Side-chain requirements for a minibinder to a DUF2922 domain

A surface that combines a β-strand, a helix and charged loops poses a mixed chemical problem: a binder must satisfy backbone hydrogen bonds, cover nonpolar side chains and accommodate charges in a single pose. The DUF2922 domain-containing protein from Lactobacillales presented such a site to a 92-residue minibinder. All structures and binding effects described here came from computation, not measurement.

Target sequence: MPEYKTTTEKELQLTFEGSDGKTKRLVIAHPEDNLDEATTRAAVKKITDAHLFEKQGINVYDKGQSVNYMTRKREEIWNDKKKDK

Starting binder: GRPVSRAEVARELRELFGDLIGDGPLFVLVREPDDDPDVDTWRWYVGDPDDEYEREAAAAEAHDRLYPEADADGRVIIRLDDEARIAIFEEQ

Modelled complex:
Amino acid sequence: MPEYKTTTEKELQLTFEGSDGKTKRLVIAHPEDNLDEATTRAAVKKITDAHLFEKQGINVYDKGQSVNYMTRKREEIWNDKKKDK
Amino acid sequence: GRPVSRAEVARELRELFGDLIGDGPLFVLVREPDDDPDVDTWRWYVGDPDDEYEREAAAAEAHDRLYPEADADGRVIIRLDDEARIAIFEEQ
């Protein structure tokens, strides 16, 4: 019987408004633990000031909206690629 | 614009994200569907990606679509498209 995998990851989600007015999310895997408001606000300001990312004339990360940690849990119920005899 | 090296792009990304991730190697993934269809989500592994499942899916496509340029003032710009997949590796 195959053993199916469960994974848990802690991520940092940065949410922005793009220059098109739409919500853009940036997910960072493996963030530092225990980031605080001052550190994350400073980091978001760096990103919004940099204008490094552009898509079809849109500044993707134009305004910061929020930062939160997120825990992602994936429980694999079945996966035929892992099936063996 | 003029092409820029992967090392220049990695340096820019390190400056932006360094306070959030520390000194680990960079690996960047570009696009992922969101559960909310009104949200445009880009998953960026701005650190060492340990999720083998997501890393495998992204790494297979990561090197085909890197479009970094410098503008007239020498500023690095990364242009994304709807299929954009970006892998940026720091050497060392």

Each mutant was compared with the parent, the best design up to that point, and its edits were discarded unless it became the new parent.

The mutant with L to Y at position 16 and D to E at position 51 was predicted to bind worse. Binder L16 had rested against target K46, I47, A50 and L52, and binder D51 had paired with target R74. No reliable pose emerged. A bulky phenol may have suited the helical surface poorly, but either edit could have been responsible.

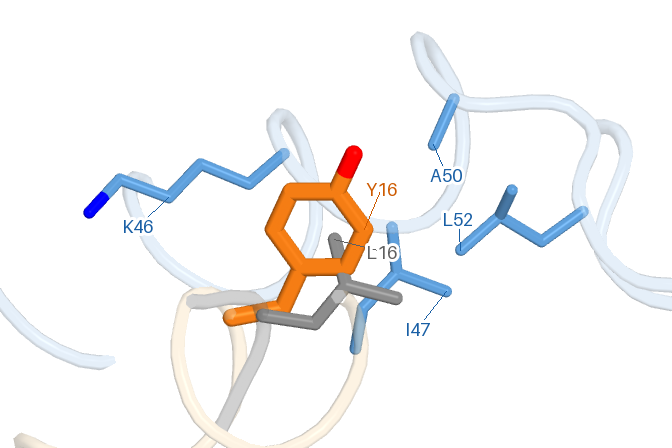
L to Y at binder position 16 near target K46, I47, A50 and L52, with the old side chain gray, the new one orange and target residues blue. Each close-up shows one of several predicted models, with close polar atoms joined by dashes; the description keeps to bonds found in a majority of the models.

Our calculations indicated that D to E at position 50, with R to W at position 75, disfavored complex formation. Binder D50 had lain against target H30 and hydrogen-bonded to it through the backbone, while binder R75 only grazed target A50. The mutant could not be placed with confidence, leaving the cause open.

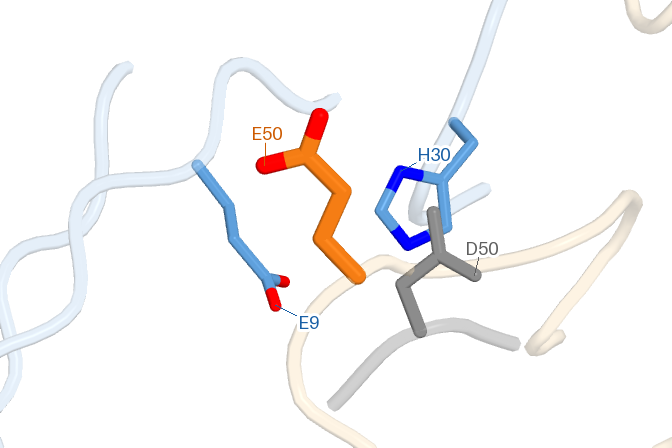
D to E at binder position 50, with target E9 and H30.

For the binder carrying R to V at position 75 and D to E at position 82, predicted association was weaker than the parent's. Binder D82 had formed a salt bridge with target K55. Glutamate preserved the charge at a longer reach, but without a dependable pose its effect, like that of the valine, remained unknown.

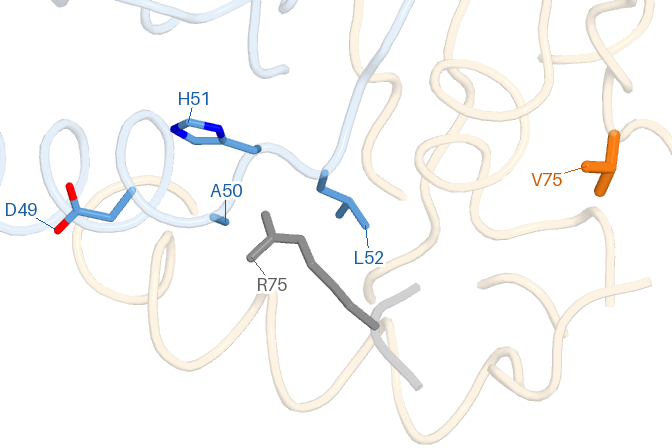
R to V at binder position 75, laid onto the parent's pose, with target D49, A50, H51 and L52.

Changing I to L at position 78 left the modeled complex about as stable as before. Both isomers lay against target L52 and F53 and made backbone hydrogen bonds to target L52 and E54, suggesting that the position of the branch mattered little. The parent retained isoleucine.

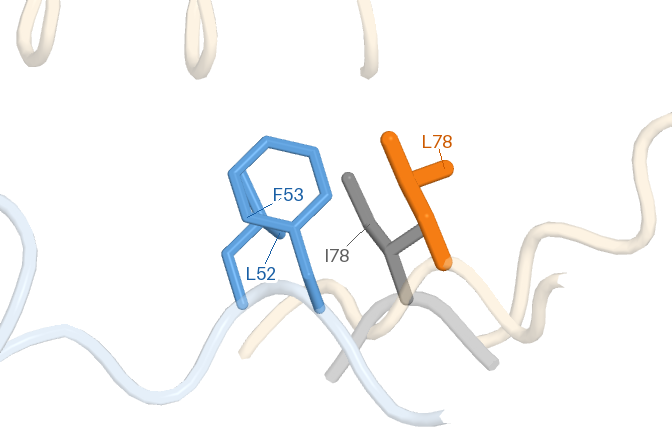
I to L at binder position 78, with target L52 and F53.

Modeled together, L to F at position 16 and D to L at position 34 appeared to impair binding severely. No trustworthy pose was found. Leucine could not reproduce the salt bridge from binder D34 to target R25, and a ring at position 16 may have crowded the target helix, although neither effect was isolated.

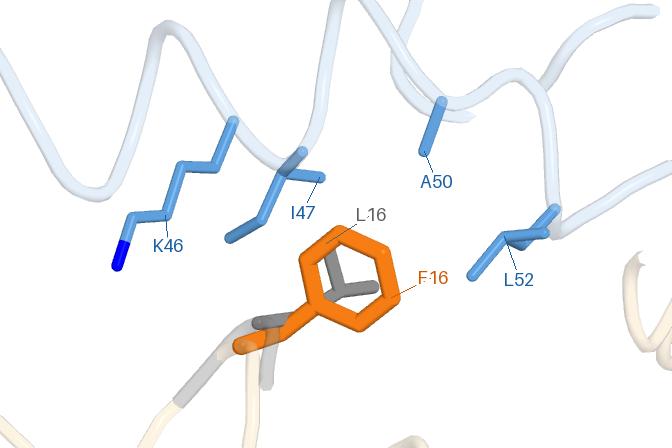
L to F at binder position 16, with target K46, I47, A50 and L52.

With V to F at position 30 and W to L at position 44, the predicted grip on the target was far tighter. Binder position 30 made no persistent target contact in either form. Binder W44 had covered target L26 and F53; leucine gave up that packing, kept the backbone hydrogen bond to target V27 and added one to A29. Binder L29 now reached target F53, and binder V39 met target K24. The smaller side chain may have let the strands pair more fully, though F30 could have contributed from within the binder. Both edits passed into the new parent.

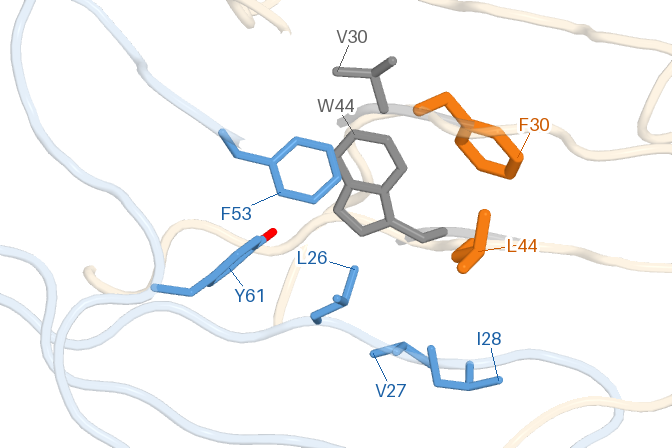
W to L at binder position 44 and V to F at position 30, with target L26, V27, I28, F53 and Y61.

The mutant with L to Y at position 44 and R to F at position 75 was predicted to bind far worse. Binder L44 had paired with the target strand, while binder R75 brushed target A50 and H51. Restoring a ring at position 44 may have hindered that pairing, but the pose was too uncertain to tell.

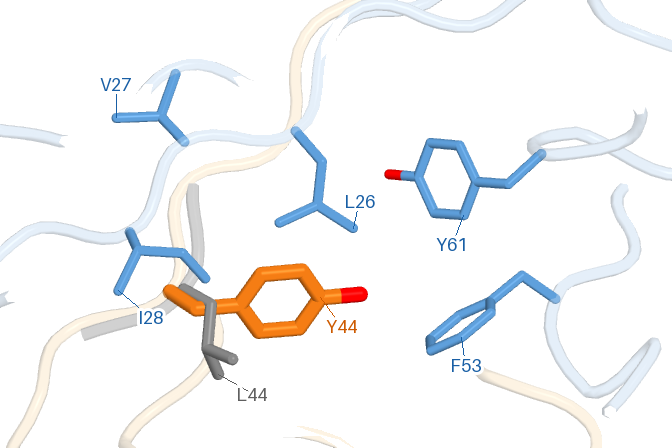
L to Y at binder position 44, with target L26, V27, I28, F53 and Y61.

Calculations on L to N at position 44, with E to A at position 54, indicated less favorable complex formation. Binder N44 retained backbone pairing with target V27, touched I28 and hydrogen-bonded to the backbone of A29. Binder Y45, however, lost its packing on target A29, and alanine gave up binder E54's faint contact with target H30. Burying a polar amide may have cost more than its hydrogen bond returned.

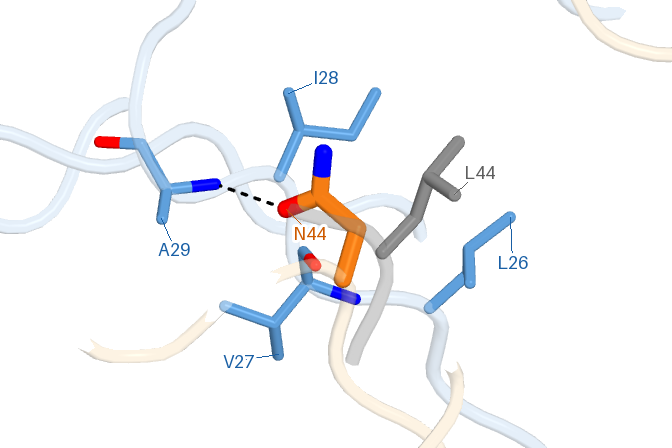
L to N at binder position 44, with target L26, V27, I28 and A29.

For the binder carrying G to P at position 22, predicted association was favored over the parent's. Glycine had skimmed target H30 and E32, and proline added only a light touch on P31. Binder R43 also ceased to lie near the like charge of target R72. With so little new contact, stiffening of the binder loop was a plausible explanation. This mutant became the parent.

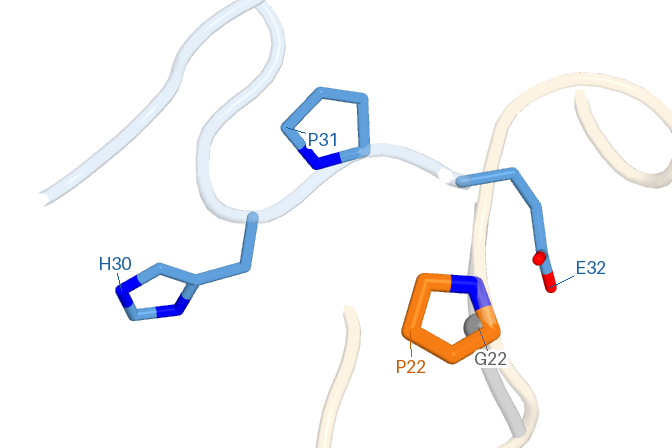
G to P at binder position 22, with target H30, P31 and E32.

Changing W to M at position 42 greatly destabilized the modeled complex. The backbone hydrogen bonds to target R25 and V27 survived, but binder V39 left target K24 and binder R43 again approached target R72. These shifts hardly explained so large a loss; the rigid indole may have braced the binder strand.

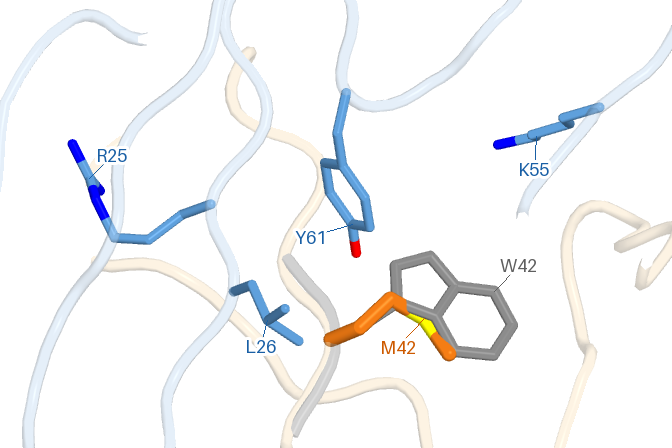
W to M at binder position 42, with target R25, L26, K55 and Y61.

When L to A at position 44 and L to A at position 80 were modeled together, binding appeared sharply impaired. Binder A44 kept its strand pairing, whereas A80 lost leucine's packing on target F53 and K55 and its backbone bond to target E54. Binder F17 also parted from target F53. The contacts pointed toward position 80, although either truncation could have left a cavity.

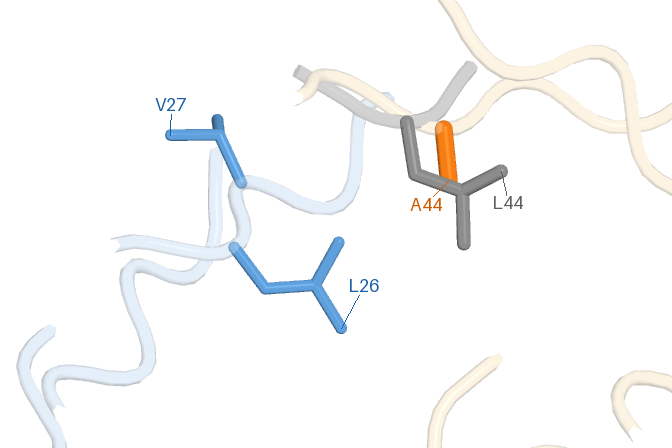
L to A at binder position 44, with target L26 and V27.

With P to K at position 22 and L to Q at position 80, the predicted grip was looser. Lysine lay more fully against target P31 and E32 than proline had. Glutamine kept the backbone bond to target E54 but no longer covered F53 or K55. Lost nonpolar packing, a more flexible loop or both may have outweighed the added contact.

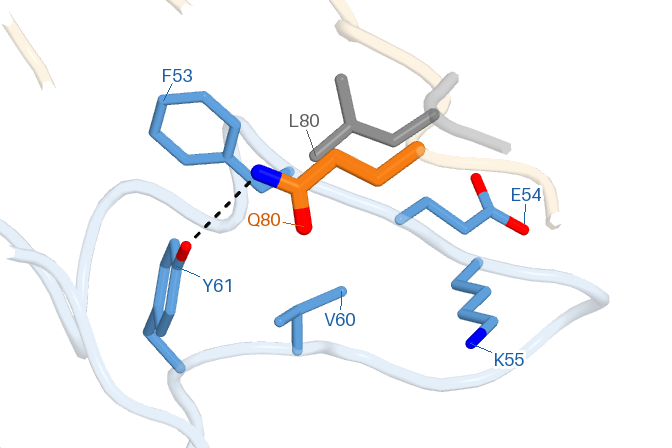
L to Q at binder position 80, with target F53, E54, K55, V60 and Y61.

The mutant with L to F at position 20 and L to M at position 80 was predicted to bind much worse. Binder F20 kept target L12 and A43 but exchanged L35 for L14, I28 and T40. Binder M80 kept target F53 and traded K55 for V60 and Y61. Touching more residues brought no benefit, perhaps because the new shapes strained the fit.

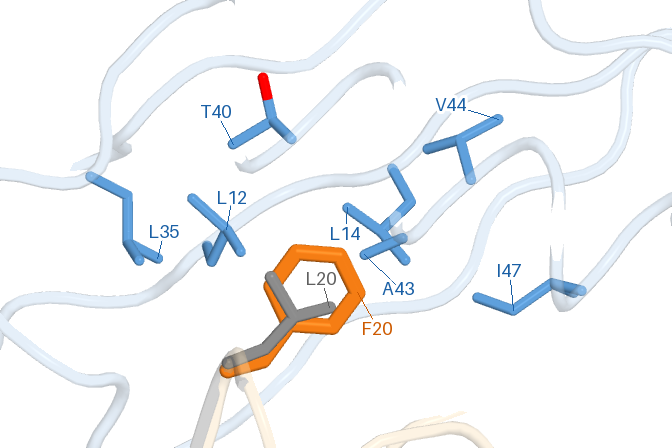
L to F at binder position 20, with target L12, L14, L35, T40, A43, V44 and I47.

By our calculations, V to A at position 76 disfavored complex formation. Valine had sat against target L52, which alanine scarcely reached, and binder Y45 lost contact with target H30. New packing elsewhere, including binder I21 on target I28, apparently did not repay the missing methyl groups.

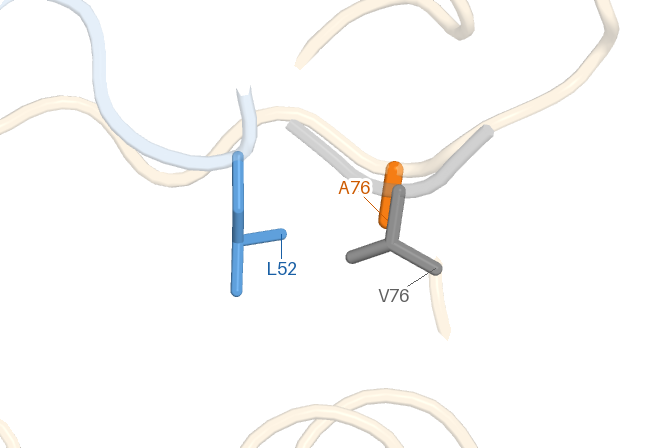
V to A at binder position 76, with target L52.

For the binder carrying T to G at position 41, predicted association was strongly disfavored. Threonine had packed against target R25, whereas glycine offered it almost no surface. Replacing a β-branched residue with glycine probably also loosened the pairing strand.

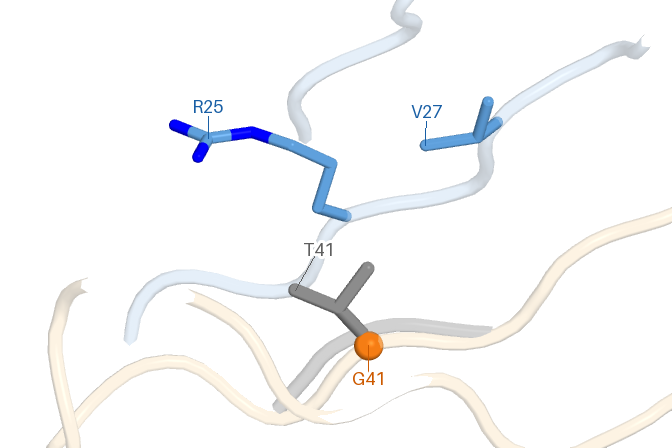
T to G at binder position 41, with target R25 and V27.

Changing F to Y at position 17 markedly destabilized the modeled complex. Phenylalanine had nestled among target L26, I28, I47 and F53, but tyrosine retained only L26 and I47. Since the two differ by just a hydroxyl, this nonpolar pocket seemed to lack either room or a hydrogen-bonding partner for it.

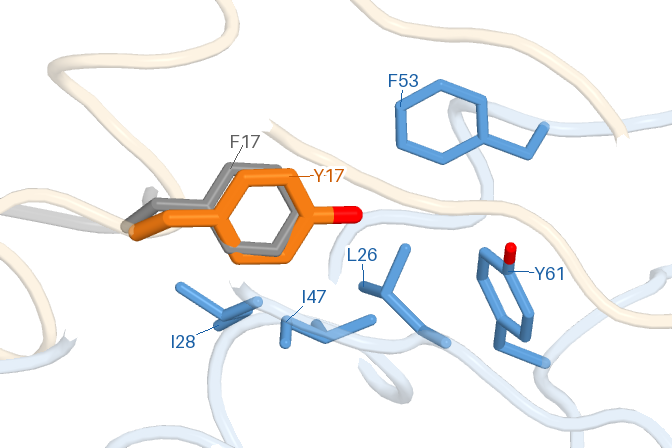
F to Y at binder position 17, with target L26, I28, I47, F53 and Y61.

Modeling E to K at position 32 suggested a severe impairment of binding. Binder E32 had merely grazed target V27, and lysine made no lasting contact, so direct contacts did not account for the result. The charge reversal may have been unfavorable near basic target residues such as R25, or may have disturbed the binder itself.

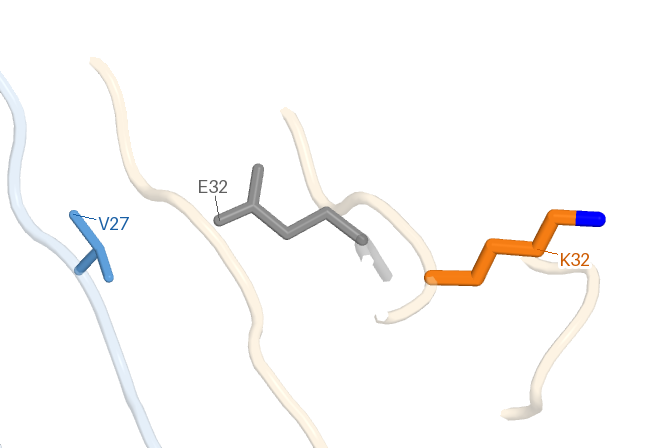
E to K at binder position 32, with target V27.

With D to N at position 19 and V to I at position 39, the predicted grip was looser than before. Binder I39 covered target T23, K24 and R25 as valine had, while N19 lost aspartate's slight contacts with target T39 and K46. Removing a negative charge near that lysine was a possible cause, though the edits were not separated.

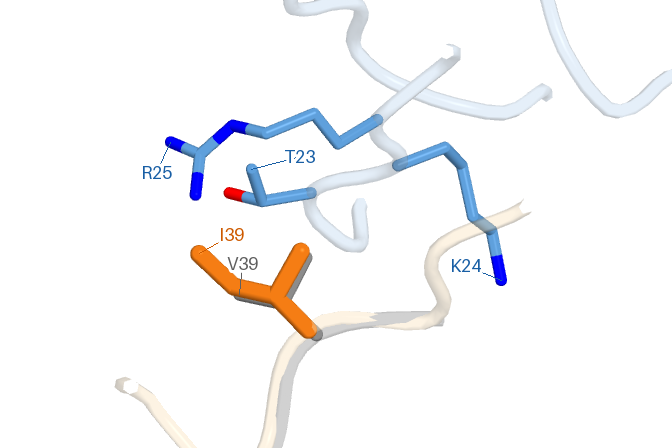
V to I at binder position 39, with target T23, K24 and R25.

The best design overall carried G to P at position 22, V to F at position 30 and W to L at position 44. It was predicted to bind far better than the starting binder, with a confidently modeled interface.

Final binder: GRPVSRAEVARELRELFGDLIPDGPLFVLFREPDDDPDVDTWRLYVGDPDDEYEREAAAAEAHDRLYPEADADGRVIIRLDDEARIAIFEEQ

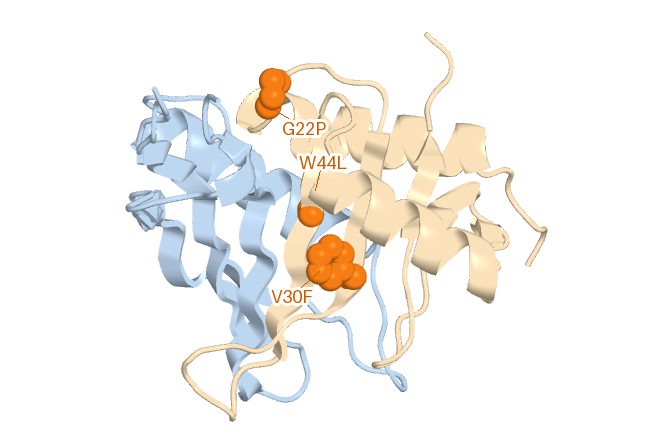
The whole final complex, with the target pale blue, the binder pale orange and side chains that differ from the start as orange spheres.

The predictions favored a binder strand that paired through positions 40, 42 and 44 with target R25, V27 and A29. It was best served by T41, W42 and a medium-sized aliphatic residue at position 44, the last tested only alongside other edits and adopted with F30. Beside it, the nonpolar face of the target called for phenylalanine at binder position 17 and leucines at 16 and 20, with proline in the loop at 22. Target L52 and F53 were best covered by binder V76, isoleucine or leucine at 78, and L80. At the rim, the favored design paired binder D34 with target R25, D40 and D82 with target K55, R43 with target E11, and R79 with target E54.

The calculations argued against a hydroxyl at binder position 17, smaller side chains at 41, 42 or 76, and a positive charge at 32. Less certainly, because the edits came in pairs, they discouraged aromatic rings at 16, 20 and 44 and departures from leucine at 80.